The site to be bound poses a mixed chemical problem. It is rich in arginine and lysine, whose charges need water or a polar partner, yet it also exposes aromatic and aliphatic side chains. A binder has to accommodate both. The target is the ribonuclease P protein component of an unclassified Desulfuromonas, possibly a single domain of it.

Target sequence: MSLFRSYRFPPVNRLRHRWEFMLVRENGIVFRTKYFIVYQASNDKKLKRLGITASRKIGNAVLRNHIKRLIRQFFRLNFDKLPASVDISIICKRGAASLTYAQVSSELSFLVKGNENK

Starting binder, a three-helix miniprotein of 85 residues: SFEEELREAEDRMLKEFVREMRRLKRQIREAQRRGDKEEAARLEREKRRAVREFKREGEAVEAASGGKESEFDELMAAFAEQDEQ

Computed backbone of the complex, before any changes:
């Protein structure tokens, strides 16, 4: 039984600083879905990193943390299929906080389906 | 205070980077559109240099401060909404 939630998504796999999010946004490519805006950029760190943005417009703190958890679950479960050496920044749009995991997985599946054969 | 000055400097750094990157991307597109390969290549090199400089600045700010997530979420969401237009 886990006592520490942060250890399931270790800091080394997170975008943490404002400049890192901005770099991915300005230097990466963008994918848009109904509920997310996803920026993706290669990095030189040999790491797969994820940043999640959930503003107050999408819901209260409970709802924002809920959708962040689902997105982290997608990242963790599909980690090996993600492109090597990648930074991914996911911006939640209105309505994202009400999604189930199945819906999140469907919305983000392009991150792993298009890159599996490369 | 030092903390306020650091935050303001970071905000300026971020805004300037966004402005510079968007200007360079526009100029590259225009050079490509008119077939000016030499100018497009020069601008691509300038863009790569700007990214390198921004990384160095970001690392310096990172070493001097800690991150705050909630206020930045609002800023990132606002930028993303602009990108949809």

Every structure and outcome here is computed, not measured, and real binding may differ. Each round edits the template, meaning the best design so far, and is judged against it. Target residues are always labelled as such; all others belong to the binder.

## Round 1: the loop and helix 3

Would E71H+M76F count as affinity maturation?

Prediction: Yes, it matures affinity. Phe76 keeps methionine's packing on target Phe21, Arg25, Thr53 and Ile91 and adds target Met22 and Tyr39, plausibly filling this patch better. Position 71, in the loop before helix 3, has no steady contact before or after. The pose also shifts, and neither edit can take sole credit. Both enter the template.

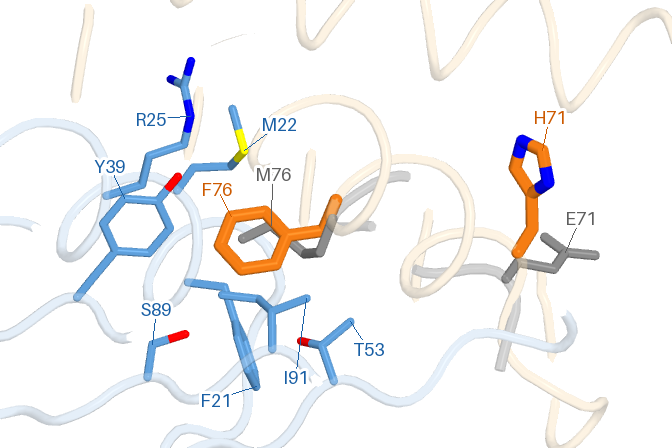
M76F and E71H with target Phe21, Met22, Arg25 and Tyr39; old side chains are gray, new ones orange and target residues blue. These views use one predicted model apiece and draw its polar contacts as dashes; the discussion ignores those that don't recur across predictions.

## Round 2: glutamates of helix 2

Does E59A+E62R make this a weaker binder?

Prediction: Yes, far weaker, and the variant cannot be placed reliably. In the template, Glu59 hydrogen-bonds to target Trp19, while Glu62 hydrogen-bonds to target His17 and forms a salt bridge with target Arg18. Putting arginine beside arginine probably causes repulsion, although Ala59 may contribute. The template stays.

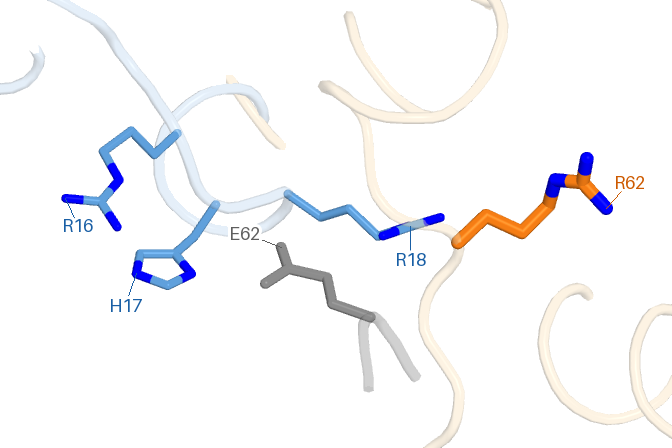
E62R, laid onto the template's pose, with target Arg16, His17 and Arg18.

## Round 3: position 76

Would the F76V variant lose grip on the target?

Prediction: Yes, its grip loosens. Of the broad patch beneath the phenylalanine, valine reaches only target Thr53. Both residues are hydrophobic, so this single edit suggests that size and reach matter here. Phe76 is kept.

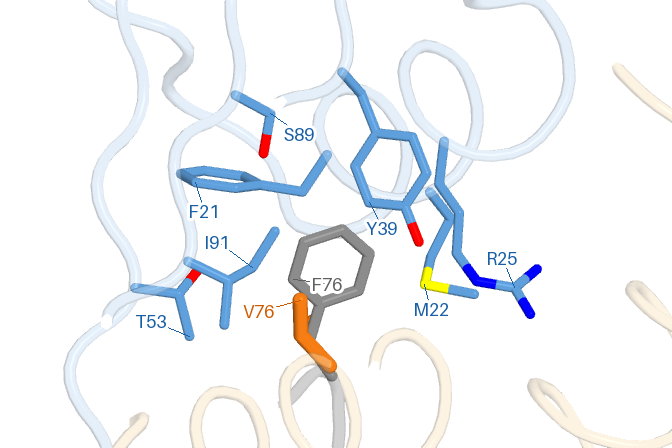
F76V with target Phe21, Met22, Thr53 and Ile91.

## Round 4: position 73

What happens to binding with D73N?

Prediction: Binding decreases. Asp73, at the start of helix 3, rests against target Thr53, whereas Asn73 has no steady partner. Elsewhere, Asp83 loses its hydrogen bond to target Tyr39. The two side chains have similar shapes, so the negative charge probably helps on this basic surface. Asp73 is kept.

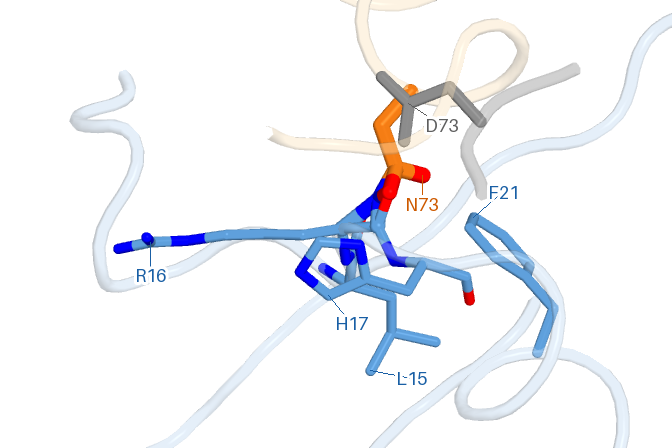
D73N, with the old binder laid onto the new pose, and target Arg16, His17 and Phe21.

## Round 5: helix 2 and the loop

Is V61Q+F72W an affinity-maturing change?

Prediction: No, it erodes affinity. Val61 only grazes target Arg18, and Gln61 makes no lasting contact. Trp72 still packs on target Arg18 and Phe21 but loses target Met22, and Glu62 loses its salt bridge to target Arg18. The larger ring may fit awkwardly, though either edit could be responsible. Neither is adopted.

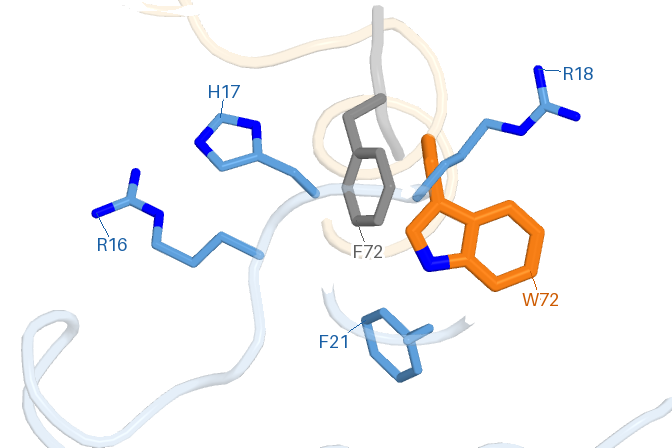
F72W, with the old binder laid onto the new pose, and target Arg18 and Phe21.

## Round 6: the loop and the C-terminal end

Is the binder any weaker with S70D+E84M?

Prediction: Not weaker, just about equivalent. Ser70 brushes target Arg18, while Asp70 forms a salt bridge with target Arg56. Met84 gives up the glutamate's salt bridges to target Arg32 and Lys93 and its packing on target Ile37. Gain and loss may cancel, or both may be minor. The template is unchanged.

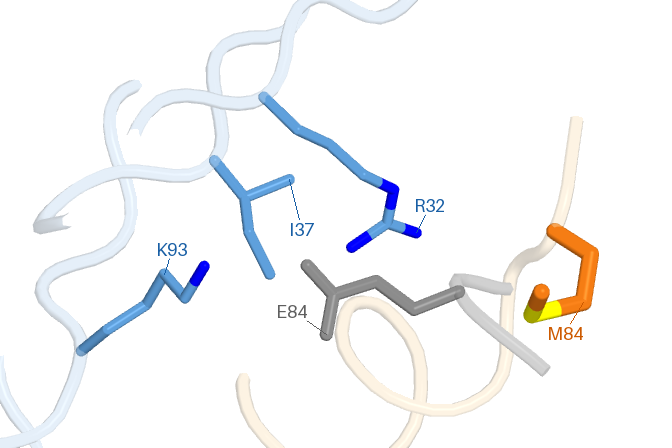
E84M with target Arg32, Ile37 and Lys93.

## Round 7: helices 1 and 2

If E10W+V61W were made, would the grip loosen?

Prediction: Yes, it loosens greatly. Trp10, on helix 1, still lies against target Arg18 but cannot form the glutamate's salt bridge. Trp61, like valine, hardly reaches that arginine. Lost charge pairing is a plausible cause, as is the added bulk. Both edits are dropped.

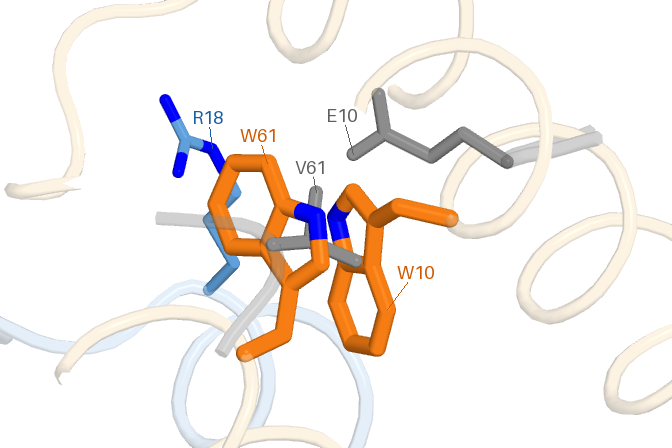
E10W and V61W with target Arg18.

## Round 8: position 79

How does binding respond to F79L?

Prediction: Binding increases. Phe79, on helix 3, packs against target Met22 and Arg25; Leu79 keeps only the methionine. The contacts do not explain the gain, though a smaller hydrophobic side chain may sit more comfortably here. F79L joins the template.

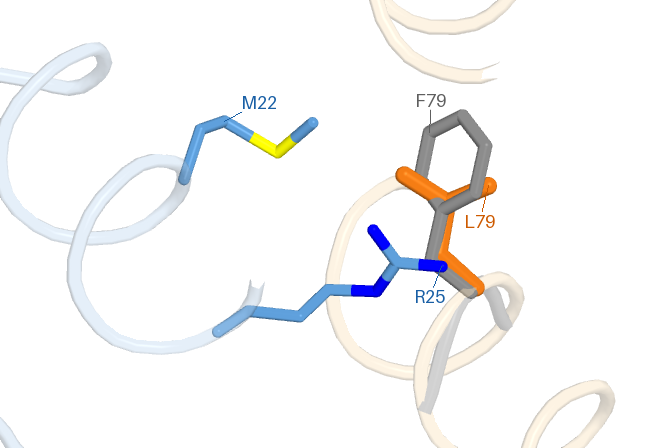
F79L with target Met22 and Arg25.

## Round 9: positions 10 and 62

Would E10G+E62M mature affinity?

Prediction: No, it erodes affinity sharply. Both glutamates form salt bridges with target Arg18. Gly10 scarcely reaches it, and Met62 has no steady contact, also losing the hydrogen bond to target His17. Glu69 pairs with the arginine instead, apparently without compensating. Glycine may also destabilize helix 1. The template stays.

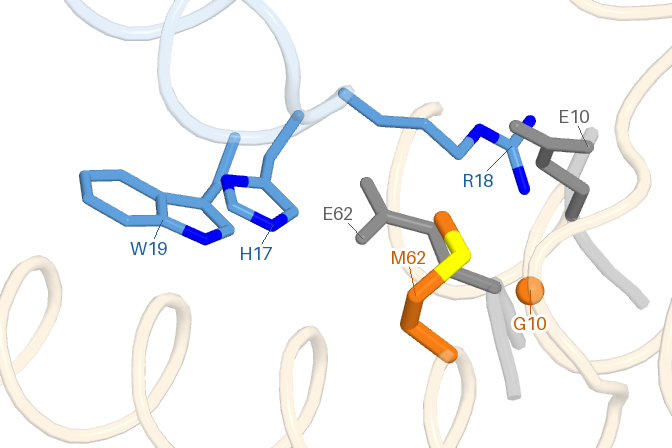
E62M and E10G with target His17, Arg18 and Trp19.

## Round 10: position 59

Does E59K weaken the binder?

Prediction: No, it is roughly equivalent. Glu59 packs on and hydrogen-bonds to target Trp19, and Lys59 does neither. Tolerance of a charge reversal suggests that this contact is dispensable, and makes E62R the likelier cause of the loss in round 2. Glu59 remains.

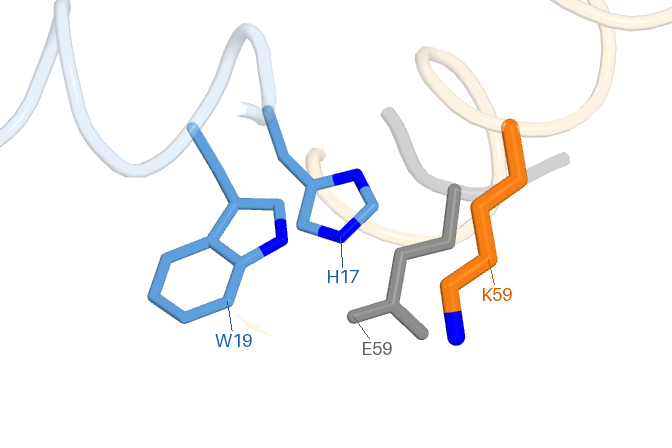
E59K with target His17 and Trp19.

## Round 11: positions 70 and 72

Would S70N+F72D cost the binder its grip?

Prediction: No, its grip tightens. Ser70 only skims target Arg56, whereas Asn70 hydrogen-bonds to the backbone of target Arg16 and Arg18. Asp72 gives up the ring's packing on target Phe21 and Met22 but stays against target Arg18. On helix 1, Asp11 and Leu14 regain contact with that arginine. A more polar loop seems to seat better, though the edits' shares are unknown. Both are carried forward.

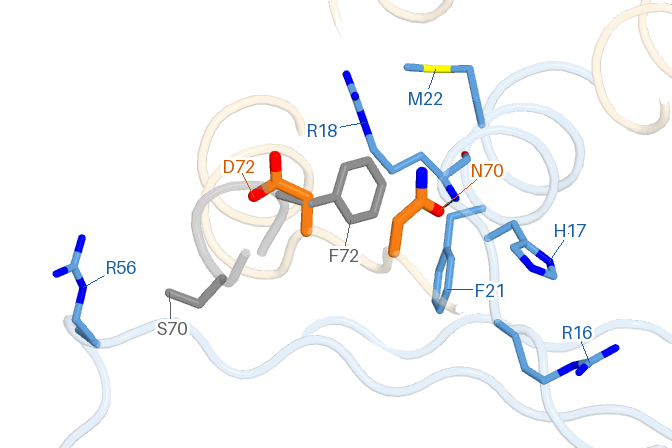
F72D and S70N with target Arg16, Arg18, Phe21 and Met22.

## Round 12: along helix 1

What does introducing E10Q+F17L do to binding?

Prediction: Binding drops steeply. Gln10 loses the salt bridge to target Arg18, and Leu17 loses the ring's packing on target Leu23 and Glu26. Leu14 also comes away from the target, suggesting that this stretch of helix is poorly seated. Every replacement of Glu10 so far accompanies a large predicted loss, but always alongside another edit. Neither edit is kept.

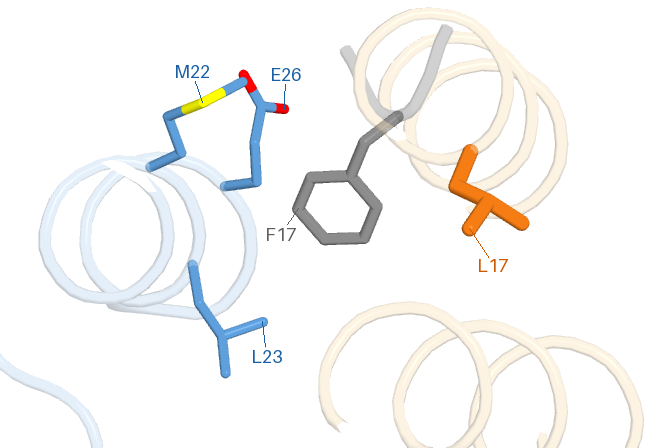
F17L with target Met22, Leu23 and Glu26.

## Round 13: two leucines

Does L14M+L75I qualify as affinity maturation?

Prediction: No, affinity stays about flat. Met14 keeps leucine's packing on target Arg18 and Met22 but misses target Trp19. On helix 3, Leu75 has only a glancing contact with target Arg18, and Ile75 has none that persists. These conservative hydrophobic swaps seem tolerated, and the template is unchanged.

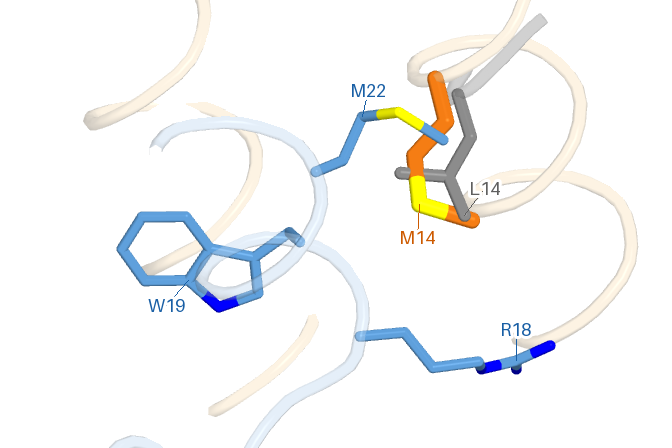
L14M with target Arg18, Trp19 and Met22.

## Round 14: helices 1 and 3

Would R22Y+E74Y give a weaker binder?

Prediction: Yes, a much weaker one. Arg22 forms a salt bridge with target Glu26, despite lying near the like charge of target Arg25; Tyr22 makes no steady contact. Tyr74 still packs on and hydrogen-bonds to target Arg56 but lacks the glutamate's salt bridge. Either lost charge, or the bulky rings, could be the cause. The template stays.

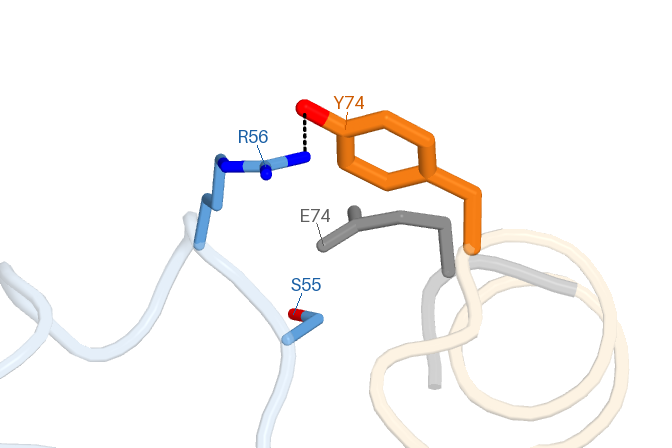
E74Y with target Ser55 and Arg56.

## Round 15: position 25

Would the grip slacken with K25F?

Prediction: Yes, drastically, and no dependable pose emerges. Lys25, on helix 1, forms a salt bridge with target Glu26 and hydrogen-bonds to its backbone. Phenylalanine's side chain can do neither, so this single edit points to a need for a positively charged donor. Lys25 is kept.

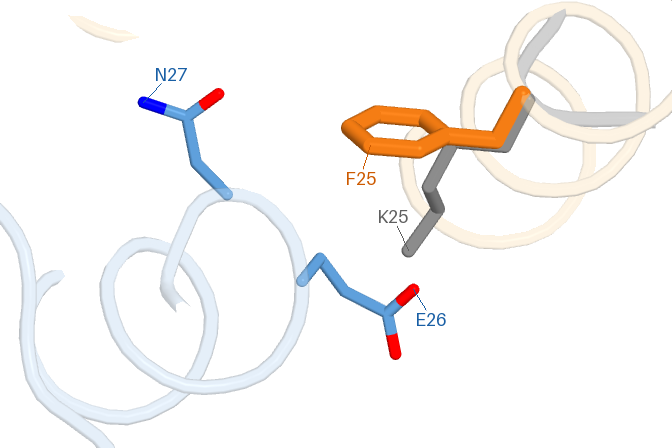
K25F, laid onto the template's pose, with target Glu26 and Asn27.

## Round 16: positions 25 and 84

Where does K25L+E84N leave binding?

Prediction: Binding falls a long way, and the pose is uncertain. Leucine cannot replace lysine's polar bonds to target Glu26, and asparagine lacks the charge that pairs Glu84 with target Lys93. Since Met84 is tolerated in round 6 and Phe25 alone is damaging, position 25 is the likelier cause. Both edits are discarded.

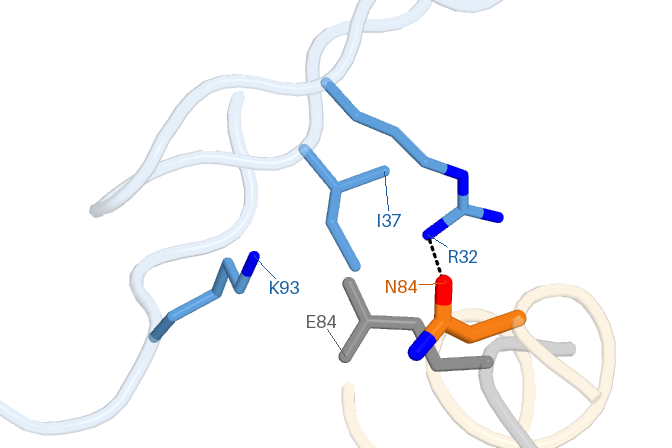
E84N with target Arg32, Ile37 and Lys93.

## Round 17: positions 11 and 74

Would D11E+E74A be considered affinity-maturing?

Prediction: No, affinity is essentially level. Glu11 fails to keep the aspartate's salt bridge to target Arg18, and Ala74 loses all steady contact with target Ser55 and Arg56. These salt bridges therefore look dispensable, which directs suspicion in round 14 toward R22Y or the bulk of Tyr74. The template stays.

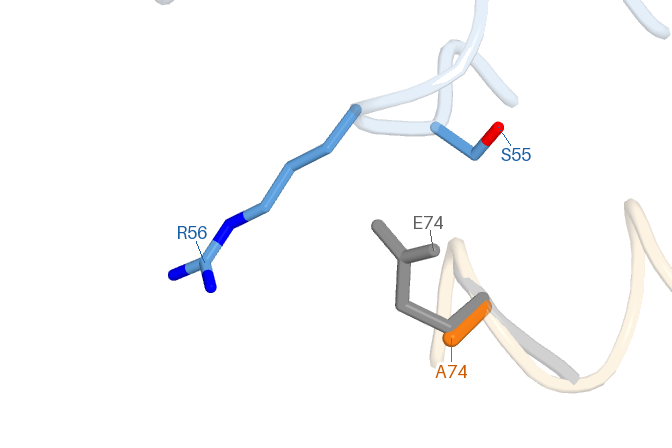
E74A with target Ser55 and Arg56.

## Round 18: positions 25 and 54

Does K25R+F54M make the binder weaker?

Prediction: No, it is about as strong. Arg25 reproduces lysine's salt bridge and backbone hydrogen bond to target Glu26, supporting the inference that this position needs a cation. Met54, on helix 2, keeps the ring's packing on target Trp19 and Met22 while losing target Leu23. Neither edit is adopted.

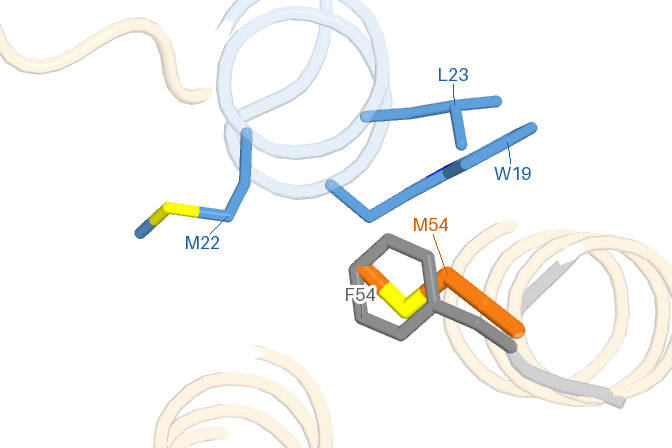
F54M with target Trp19, Met22 and Leu23.

## Round 19: positions 51 and 71

Would a V51S+H71S variant lose grip?

Prediction: Yes, its grip loosens greatly. Val51, on helix 2, packs on target Leu23, which Ser51 only brushes. His71, without a steady partner in round 1, now packs on target Phe21 and hydrogen-bonds to target Thr53 and the backbone of target Arg16 and Ile52. Ser71 keeps none of this. Losing that anchor may explain much of the drop, but V51S could contribute. The template stays.

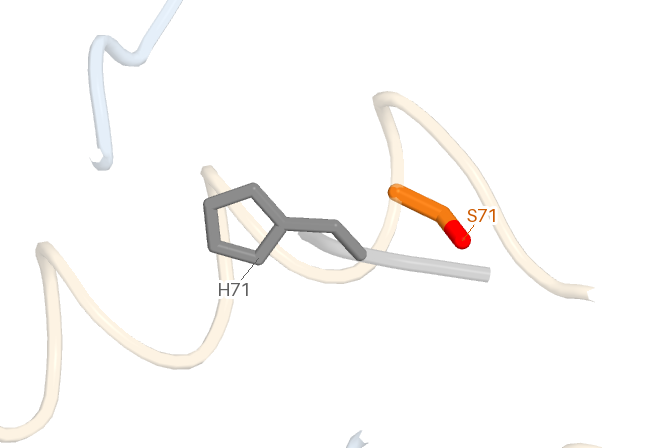
H71S, with the old binder laid onto the new pose and no target residue near enough to be drawn.

## What the target wants

The best design is the template from round 11, carrying S70N+E71H+F72D+M76F+F79L. It is predicted to bind far better than the start, with a confidently modelled interface.

Final sequence: SFEEELREAEDRMLKEFVREMRRLKRQIREAQRRGDKEEAARLEREKRRAVREFKREGEAVEAASGGKENHDDELFAALAEQDEQ

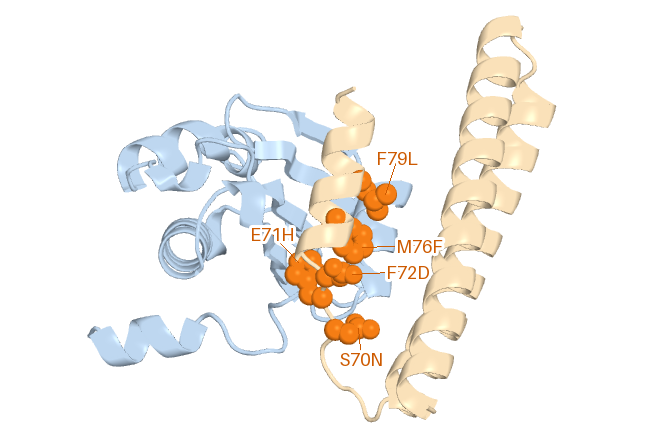
The final complex, with the target pale blue, the binder pale orange and side chains that differ from the start as orange spheres.

The predictions favor a hydrophobic center bordered by well-placed polar groups. Position 76 does best with a large ring, which in the final model packs on target Arg18, Phe21 and Met22, while position 79 prefers leucine to phenylalanine. Leu14, Phe17, Val51 and Phe54 cover target Trp19, Met22 and Leu23, with methionine tolerated at 14 and 54.

Around that center, they favor lysine or arginine at 25 for target Glu26, and aspartate at 73 near target Thr53 and Lys68. Paired edits also support Glu10 by target Arg18, Glu62 by target His17, and the polar loop of Asn70, His71 and Asp72. Positions 11, 59, 74 and 84 appear more forgiving, even though they make polar contacts.

The predictions argue against a hydrophobic residue at 25, a small one at 76 and a neutral amide at 73. Less directly, they discourage removing the acids at 10 and 62, shrinking 51 and 71 together, or putting bulky aromatics in place of charged contacts.